The target was the antibiotic biosynthesis monooxygenase from Micromonospora.

Target sequence: MTSNEHVLPDDLVPAEVLASTSPIAISSLARLKPGKSDDEMQKAFTAMMSAAREEEGCEQYAIHATLGQPGVYAFYERWSSGADLLRHMQNPSLRTYHGQFFKNLDVEIEWLRPLDA

Starting minibinder: MTPEEMVEEAAKELDTSGRLFLYYMYAYARLRIEQWEKKHGEPMSEEDKQAAVQKMIDRVLLYLSNDDDDDDEYDALEN

Modelled complex:
């Protein structure tokens, strides 16, 4: 395996994110696609949070229903390194729930460098 | 066609969420190939890599195109 930089295209996940040896955070909004239902998403969200929080390098993982915008959810994640984030993306326990998520929701992602003390 | 080129070609027809999921699954497939090679002490043949990745692509595309949310019957993602 050469490097994390070749796993995902730069326009989806910037190469500097996966290469980071310092913490990376993610802020994202997920919006229900037209014609889709979020009836089963509570189960998926619960499983995603439970599994992610047990992963090595997960510092925060929280999913929020936005107030006043049905079908819109806000995510905040913090991973100790790009390698830990990549391992999360590869977590087999999450495959079905990630599939449900991406099938039903459009996502807008902000890749963040925490401004820590 | 390399596995990476196969994934890139499949991704052209997908929206951003679909592309993210396909590449998540490709990252997983690469990990599984690396684990197999470490366990067996030899590189997996290019033909076997292509077959594994094509199988993953086919299952992902089928899953994403299915409007039925009953994942138990189409759990192609548990390979």
């Amino acid at each position: 395996m050469t490097s994390n930089e070749h796993v995902l295209p730069d326009d989806l996940v910037p190469a500097e994110v996966l290469a980071s040896t310092s913490p990376i955070a993610i802020s994202s909004l997920a919006r229900l696609k037209p014609g889709k239902s979020d009836d089963e998403m509570q189960k998926a969200f619960t499983a995603m949070m439970s599994a992610a929080r047990e992963e090595e390098g997960c510092e925060q993982y929280a999913i929020h229903a936005t107030l006043g915008q049905p079908g819109v959810y806000a995510f905040y994640e913090r991973w100790s390194s790009g390698a830990d984030l990549l391992r999360h993306m590869q977590n087999p326990s999450l495959r079905t729930y990630h599939g449900q998520f991406f099938k039903n929701l459009d996502v807008e992602i902000e890749w963040l460098r925490p401004l820590d003390a | 066609m390399t596995p990476e080129e196969m994934v890139e070609e499949a991704a052209k027809e997908l929206d951003t969420s679909g592309r993210l999921f396909l590449y998540y699954m490709y990252a997983y497939a690469r990990l599984r190939i690396e684990q197999w090679e470490k366990k067996h002490g030899e590189p997996m043949s290019e033909e076997d890599k292509q077959a594994a990745v094509q199988k993953m692509i086919d299952r992902v595309l089928l899953y994403l195109s299915n409007d039925d949310d009953d994942d138990d019957e189409y759990d192609a993602l548990e390979n």

All structures and binding outcomes described here were computed, not measured.

## Step 1: S17I

S17I ranked worse than the starting design. Ser17, in binder helix 2, had rested against target Phe102 and hydrogen-bonded to the backbone of target Leu105. The variant could not be placed reliably, but isoleucine lacks the hydroxyl for that bond and was probably too bulky so near the target backbone.

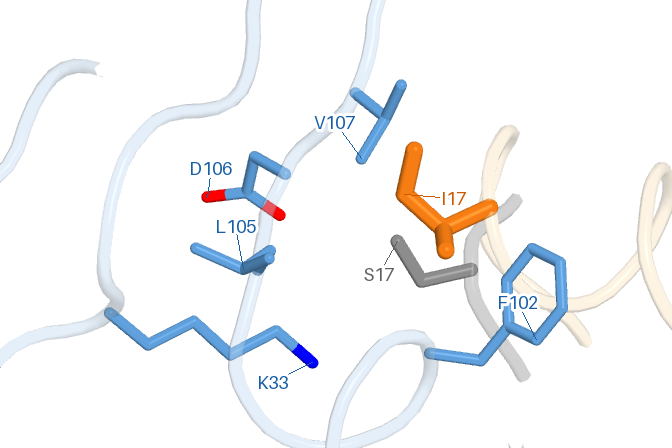
S17I is shown with the old side chain in gray, the new one in orange, and target residues including Phe102, Leu105 and Val107 in blue. These views use one predicted model apiece and draw its polar contacts as dashes; a bond that most other predictions lack is treated as absent in the text.

## Step 2: Y24D

Computed binding went down with Y24D. The helix 2 tyrosine had packed against target Met89, His98 and Phe102, whereas the variant's position was uncertain. A short, charged aspartate presumably could not cover this largely nonpolar patch.

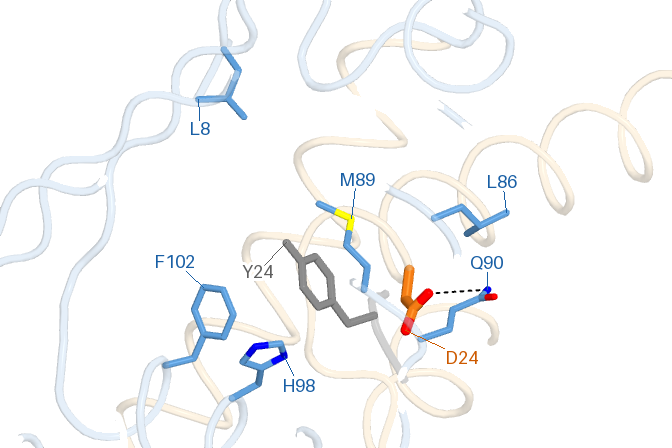
Y24D is shown with target Met89, His98 and Phe102.

## Step 3: E34Y

E34Y gave a poorer predicted binder. Glu34, in binder helix 2, had made no persistent target contact, and the variant yielded no dependable complex, so the contacts did not explain the decline.

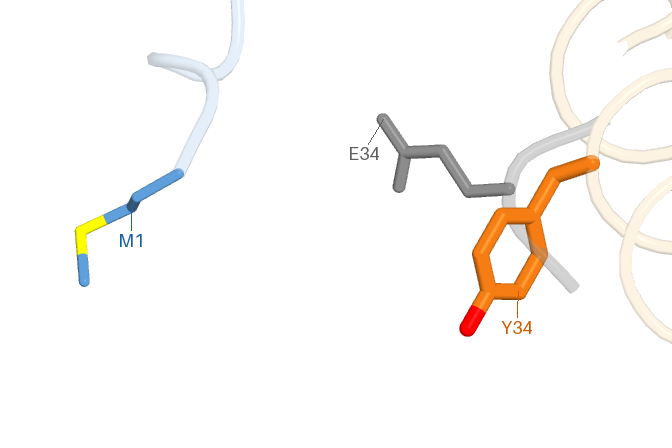
E34Y is shown with target Met1.

## Step 4: E8R

E8R outperformed the starting design in silico and became the working design. Glu8, in binder helix 1, had no steady partner, while the arginine lay against target Val7. Its longer reach may have extended the interface onto this loop, although binder Arg19 lost its salt bridge to target Asp11.

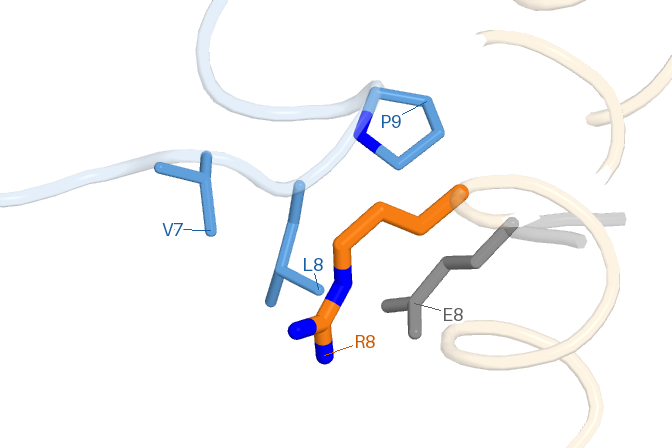
E8R is shown with target Val7, Leu8 and Pro9.

## Step 5: S17D

S17D ranked far worse than the working design, in which binder Ser17 touched target Phe102 and hydrogen-bonded to the target backbone at Leu105 and Val107. No trustworthy placement emerged for the variant. Neither aspartate nor isoleucine normally donates a side-chain hydrogen bond, suggesting that this site needed a small, neutral donor.

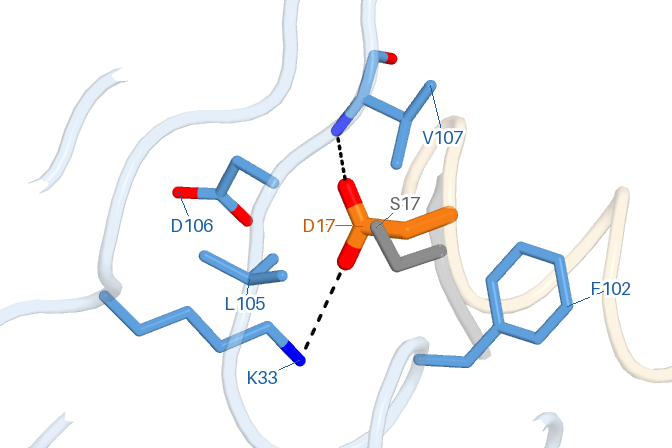
S17D is shown with target Phe102, Leu105, Asp106 and Val107.

## Step 6: F21H

F21H was predicted to be severely damaging. Phe21, in binder helix 2, had covered target His98, Gly99 and Phe102; with histidine, the arrangement of the complex was uncertain. The smaller, more polar ring was probably a poor match for the helical surface left exposed by the glycine.

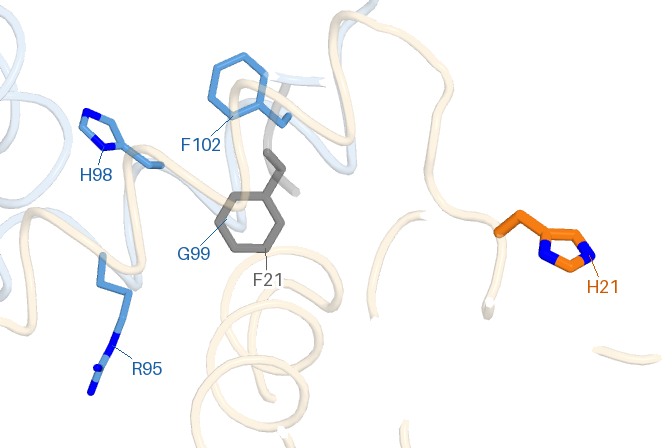
F21H is shown with target His98, Gly99 and Phe102, with the variant laid onto the earlier design's pose.

## Step 7: D75L

Computed binding went up with D75L, which joined E8R in the working design. Asp75, in the binder's C-terminal loop, had no lasting target contact. The leucine's backbone hydrogen-bonded to target Arg95, while binder Leu77 lost its equivalent bond. Because the new contact used the backbone, the gain may have reflected a repositioned loop rather than hydrophobic packing.

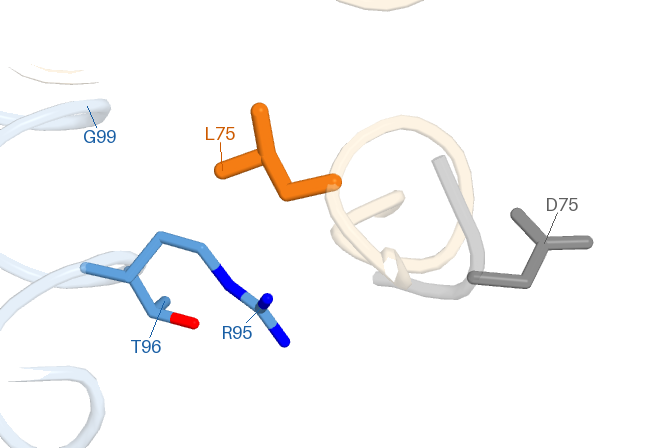
D75L is shown with target Arg95, Thr96 and Gly99, with the old binder laid onto the new pose.

## Step 8: D69M

D69M produced a much poorer predicted binder. The loop aspartate had formed a salt bridge with target Lys103 and a hydrogen bond with target Asn104; methionine only bonded to that lysine through its backbone. The binder also shifted, gaining contacts with target Asp106 but losing those from its Arg8 to target Pro9 and its Leu20 to target Ile109. Local losses could not be separated from this rearrangement.

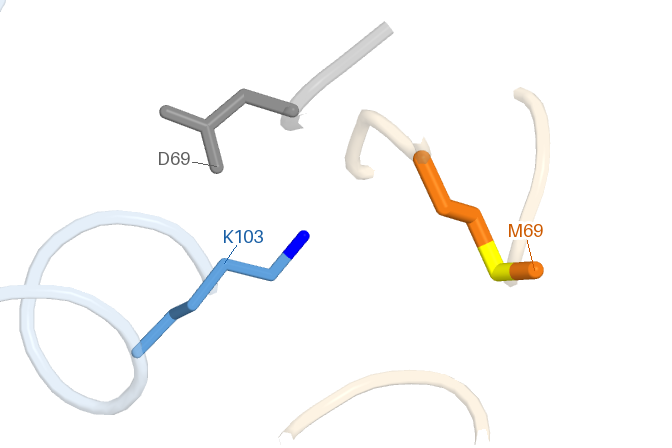
D69M is shown with target Lys103, with the old binder superimposed on the new pose.

## Step 9: F21W

F21W underperformed by a wide margin in silico. Tryptophan retained the phenylalanine's contacts with target His98, Gly99 and Phe102, although binder Asp67 lost a salt bridge to target Lys36. These contacts did not readily explain so large a drop. Together with F21H, the result suggested a site suited to both the size and the nonpolar character of phenylalanine.

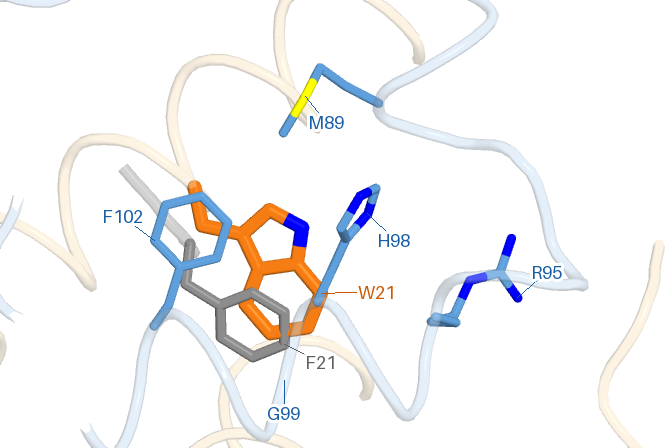
F21W is shown with target Met89, His98, Gly99 and Phe102.

## Step 10: L31R

Computed binding fell sharply with L31R. Both side chains leaned on target Gln90 from binder helix 2, but elsewhere the salt bridge between binder Asp69 and target Lys103 disappeared. Arginine may have been costly because it brought a charge to the interface without gaining an acidic partner.

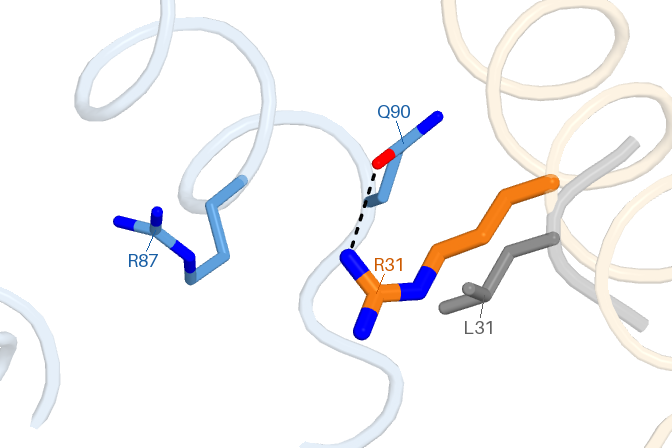
L31R is shown with target Arg87 and Gln90.

## Step 11: R30L

R30L ranked worse. Arg30, in binder helix 2, had hydrogen-bonded to the backbone of target Val7, whereas leucine only packed against that residue. Binder Tyr28 also lost contact with target Gln90. These losses apparently outweighed the gains, which included a salt bridge from binder Arg8 to target Asp11.

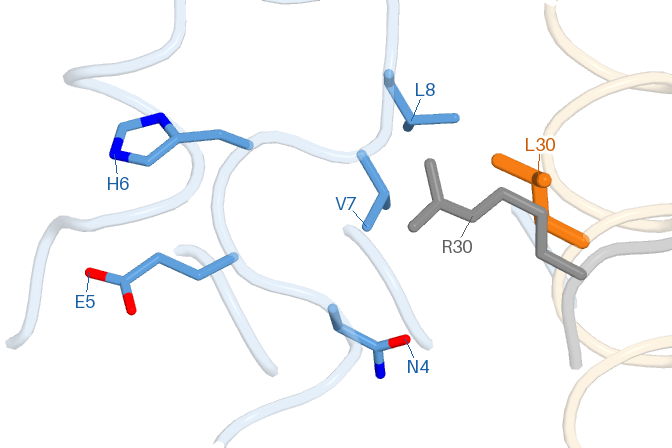
R30L is shown with target His6, Val7 and Leu8.

## Step 12: D15Q

D15Q was predicted to be highly damaging. Asp15, in the loop before binder helix 2, had formed a salt bridge with target Lys33 despite lying near the like-charged target Asp106. Glutamine held no steady contact, and the binder adopted a different orientation. The charge pair had probably helped anchor this end of the helix.

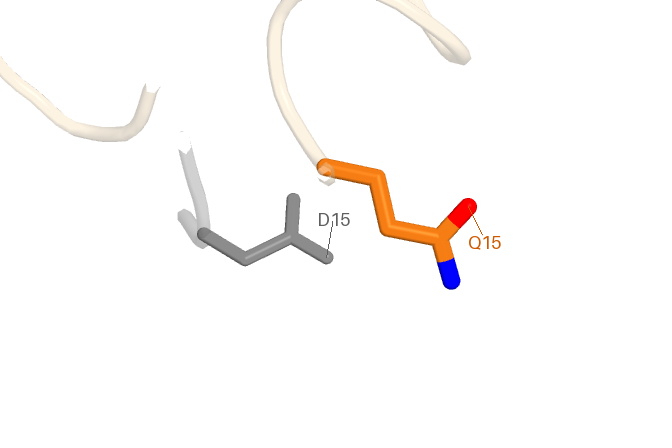
D15Q is shown with the old binder laid onto the new pose and no target residue close enough to draw.

## Step 13: Y23I

Y23I was predicted to be tolerated, ranking about level with the working design, and was not retained. The helix 2 tyrosine had contacted target Leu8, Pro9, Asp11 and Leu12, hydrogen-bonding to the aspartate. Isoleucine instead met target Leu8, Leu12 and Val13. This aliphatic packing, along with a new salt bridge from binder Arg8 to target Asp11, may have offset the lost bond.

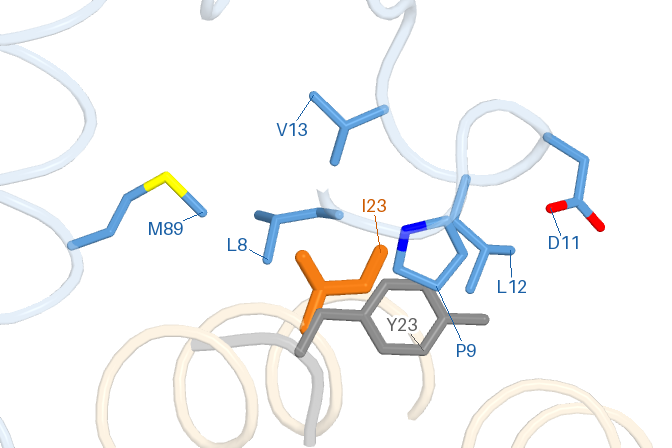
Y23I is shown with target Leu8, Pro9, Asp11, Leu12 and Val13.

## Step 14: M25E

M25E gave a better predicted binder and was carried forward with E8R/D75L. Met25, in binder helix 2, had simply rested against target Arg95, whereas glutamate formed a salt bridge with it. Pairing the charges likely accounted for the gain, even though binder Leu75 lost its backbone bond to the same arginine.

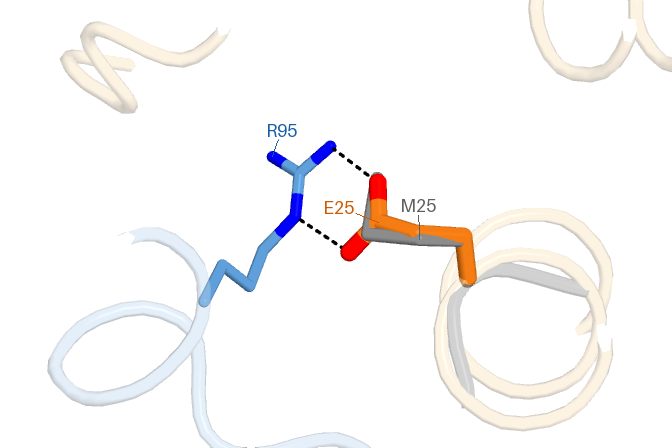
M25E is shown with target Arg95.

## Step 15: Y23I

Y23I, now made alongside M25E, left computed binding essentially unchanged and was not kept. Tyrosine's contacts with target Pro9 and Asp11 gave way to one with target Val13, while packing on target Leu12 persisted. Binder Arg8 replaced binder Arg19 as the salt-bridge partner of target Asp11, again suggesting an even exchange.

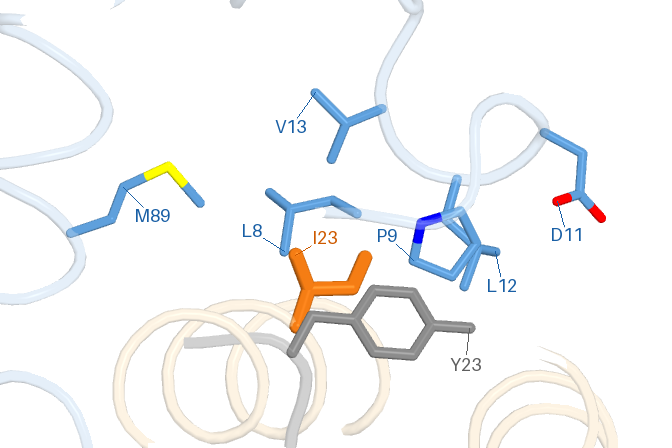
Y23I is shown with target Pro9, Asp11, Leu12 and Val13.

## Step 16: D69M

D69M ranked worse than the updated working design and was dropped. Here binder Asp69 had no salt bridge and lay near the like-charged target Glu40, while methionine again made a backbone bond to target Lys103. The local contacts therefore did not explain the decline. Elsewhere, binder Ser17 changed hydrogen-bond partners and binder Arg8 again left target Pro9, so the substitution may have acted indirectly in both backgrounds.

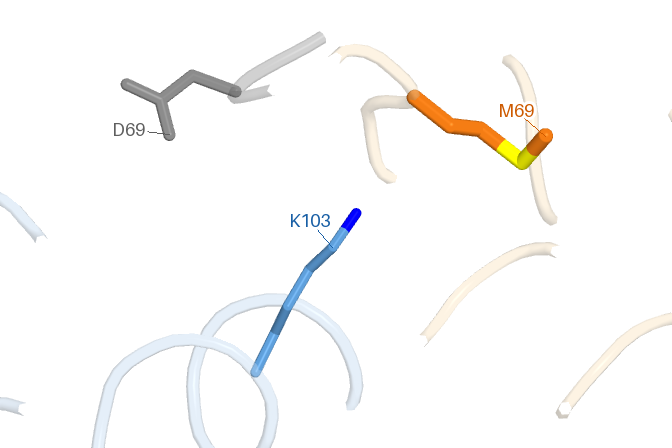
D69M is shown with target Lys103, with the old binder laid onto the new pose.

## The best design and the target's preferences

The best design carried E8R/M25E/D75L. It ranked far better than the start, and its interface was predicted with confidence.

Final sequence: MTPEEMVREAAKELDTSGRLFLYYEYAYARLRIEQWEKKHGEPMSEEDKQAAVQKMIDRVLLYLSNDDDDDDEYLALEN

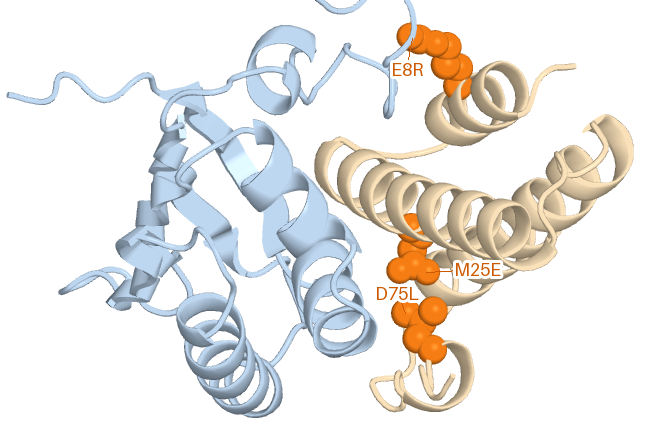
The whole final complex is shown with the target in pale blue, the binder in pale orange and the E8R/M25E/D75L side chains as orange spheres.

The predictions favored an interface built on binder helix 2, with Leu20, Phe21 and Tyr24 forming a hydrophobic core around target Phe102 and the small hydroxyl side chain of Ser17 bonding to the adjacent target strand. Binder position 23 accepted either tyrosine or isoleucine against the target's N-terminal loop. Binder Tyr63 and Leu64, in helix 3, added packing on target Lys103, but like Leu20 they were never varied.

Around this core, the predictions favored complementary polar groups: acidic residues at binder positions 15 and 25 for target Lys33 and Arg95, and arginine at binder position 30 for the backbone of target His6 and Val7. Arginine was also preferred at binder position 8, where it ultimately touched target Pro9 and paired with target Asp10. In the binder's tail, leucine was preferred at position 75 and aspartate at 69, for less clear reasons.

The changes predicted to be worth avoiding in the binder were bulk or negative charge at position 17, a larger or more polar ring at 21, a short acid at 24, and removal of the charged groups at 15 and 30. Arginine at 31, tyrosine at 34 and methionine at 69 were also disfavored.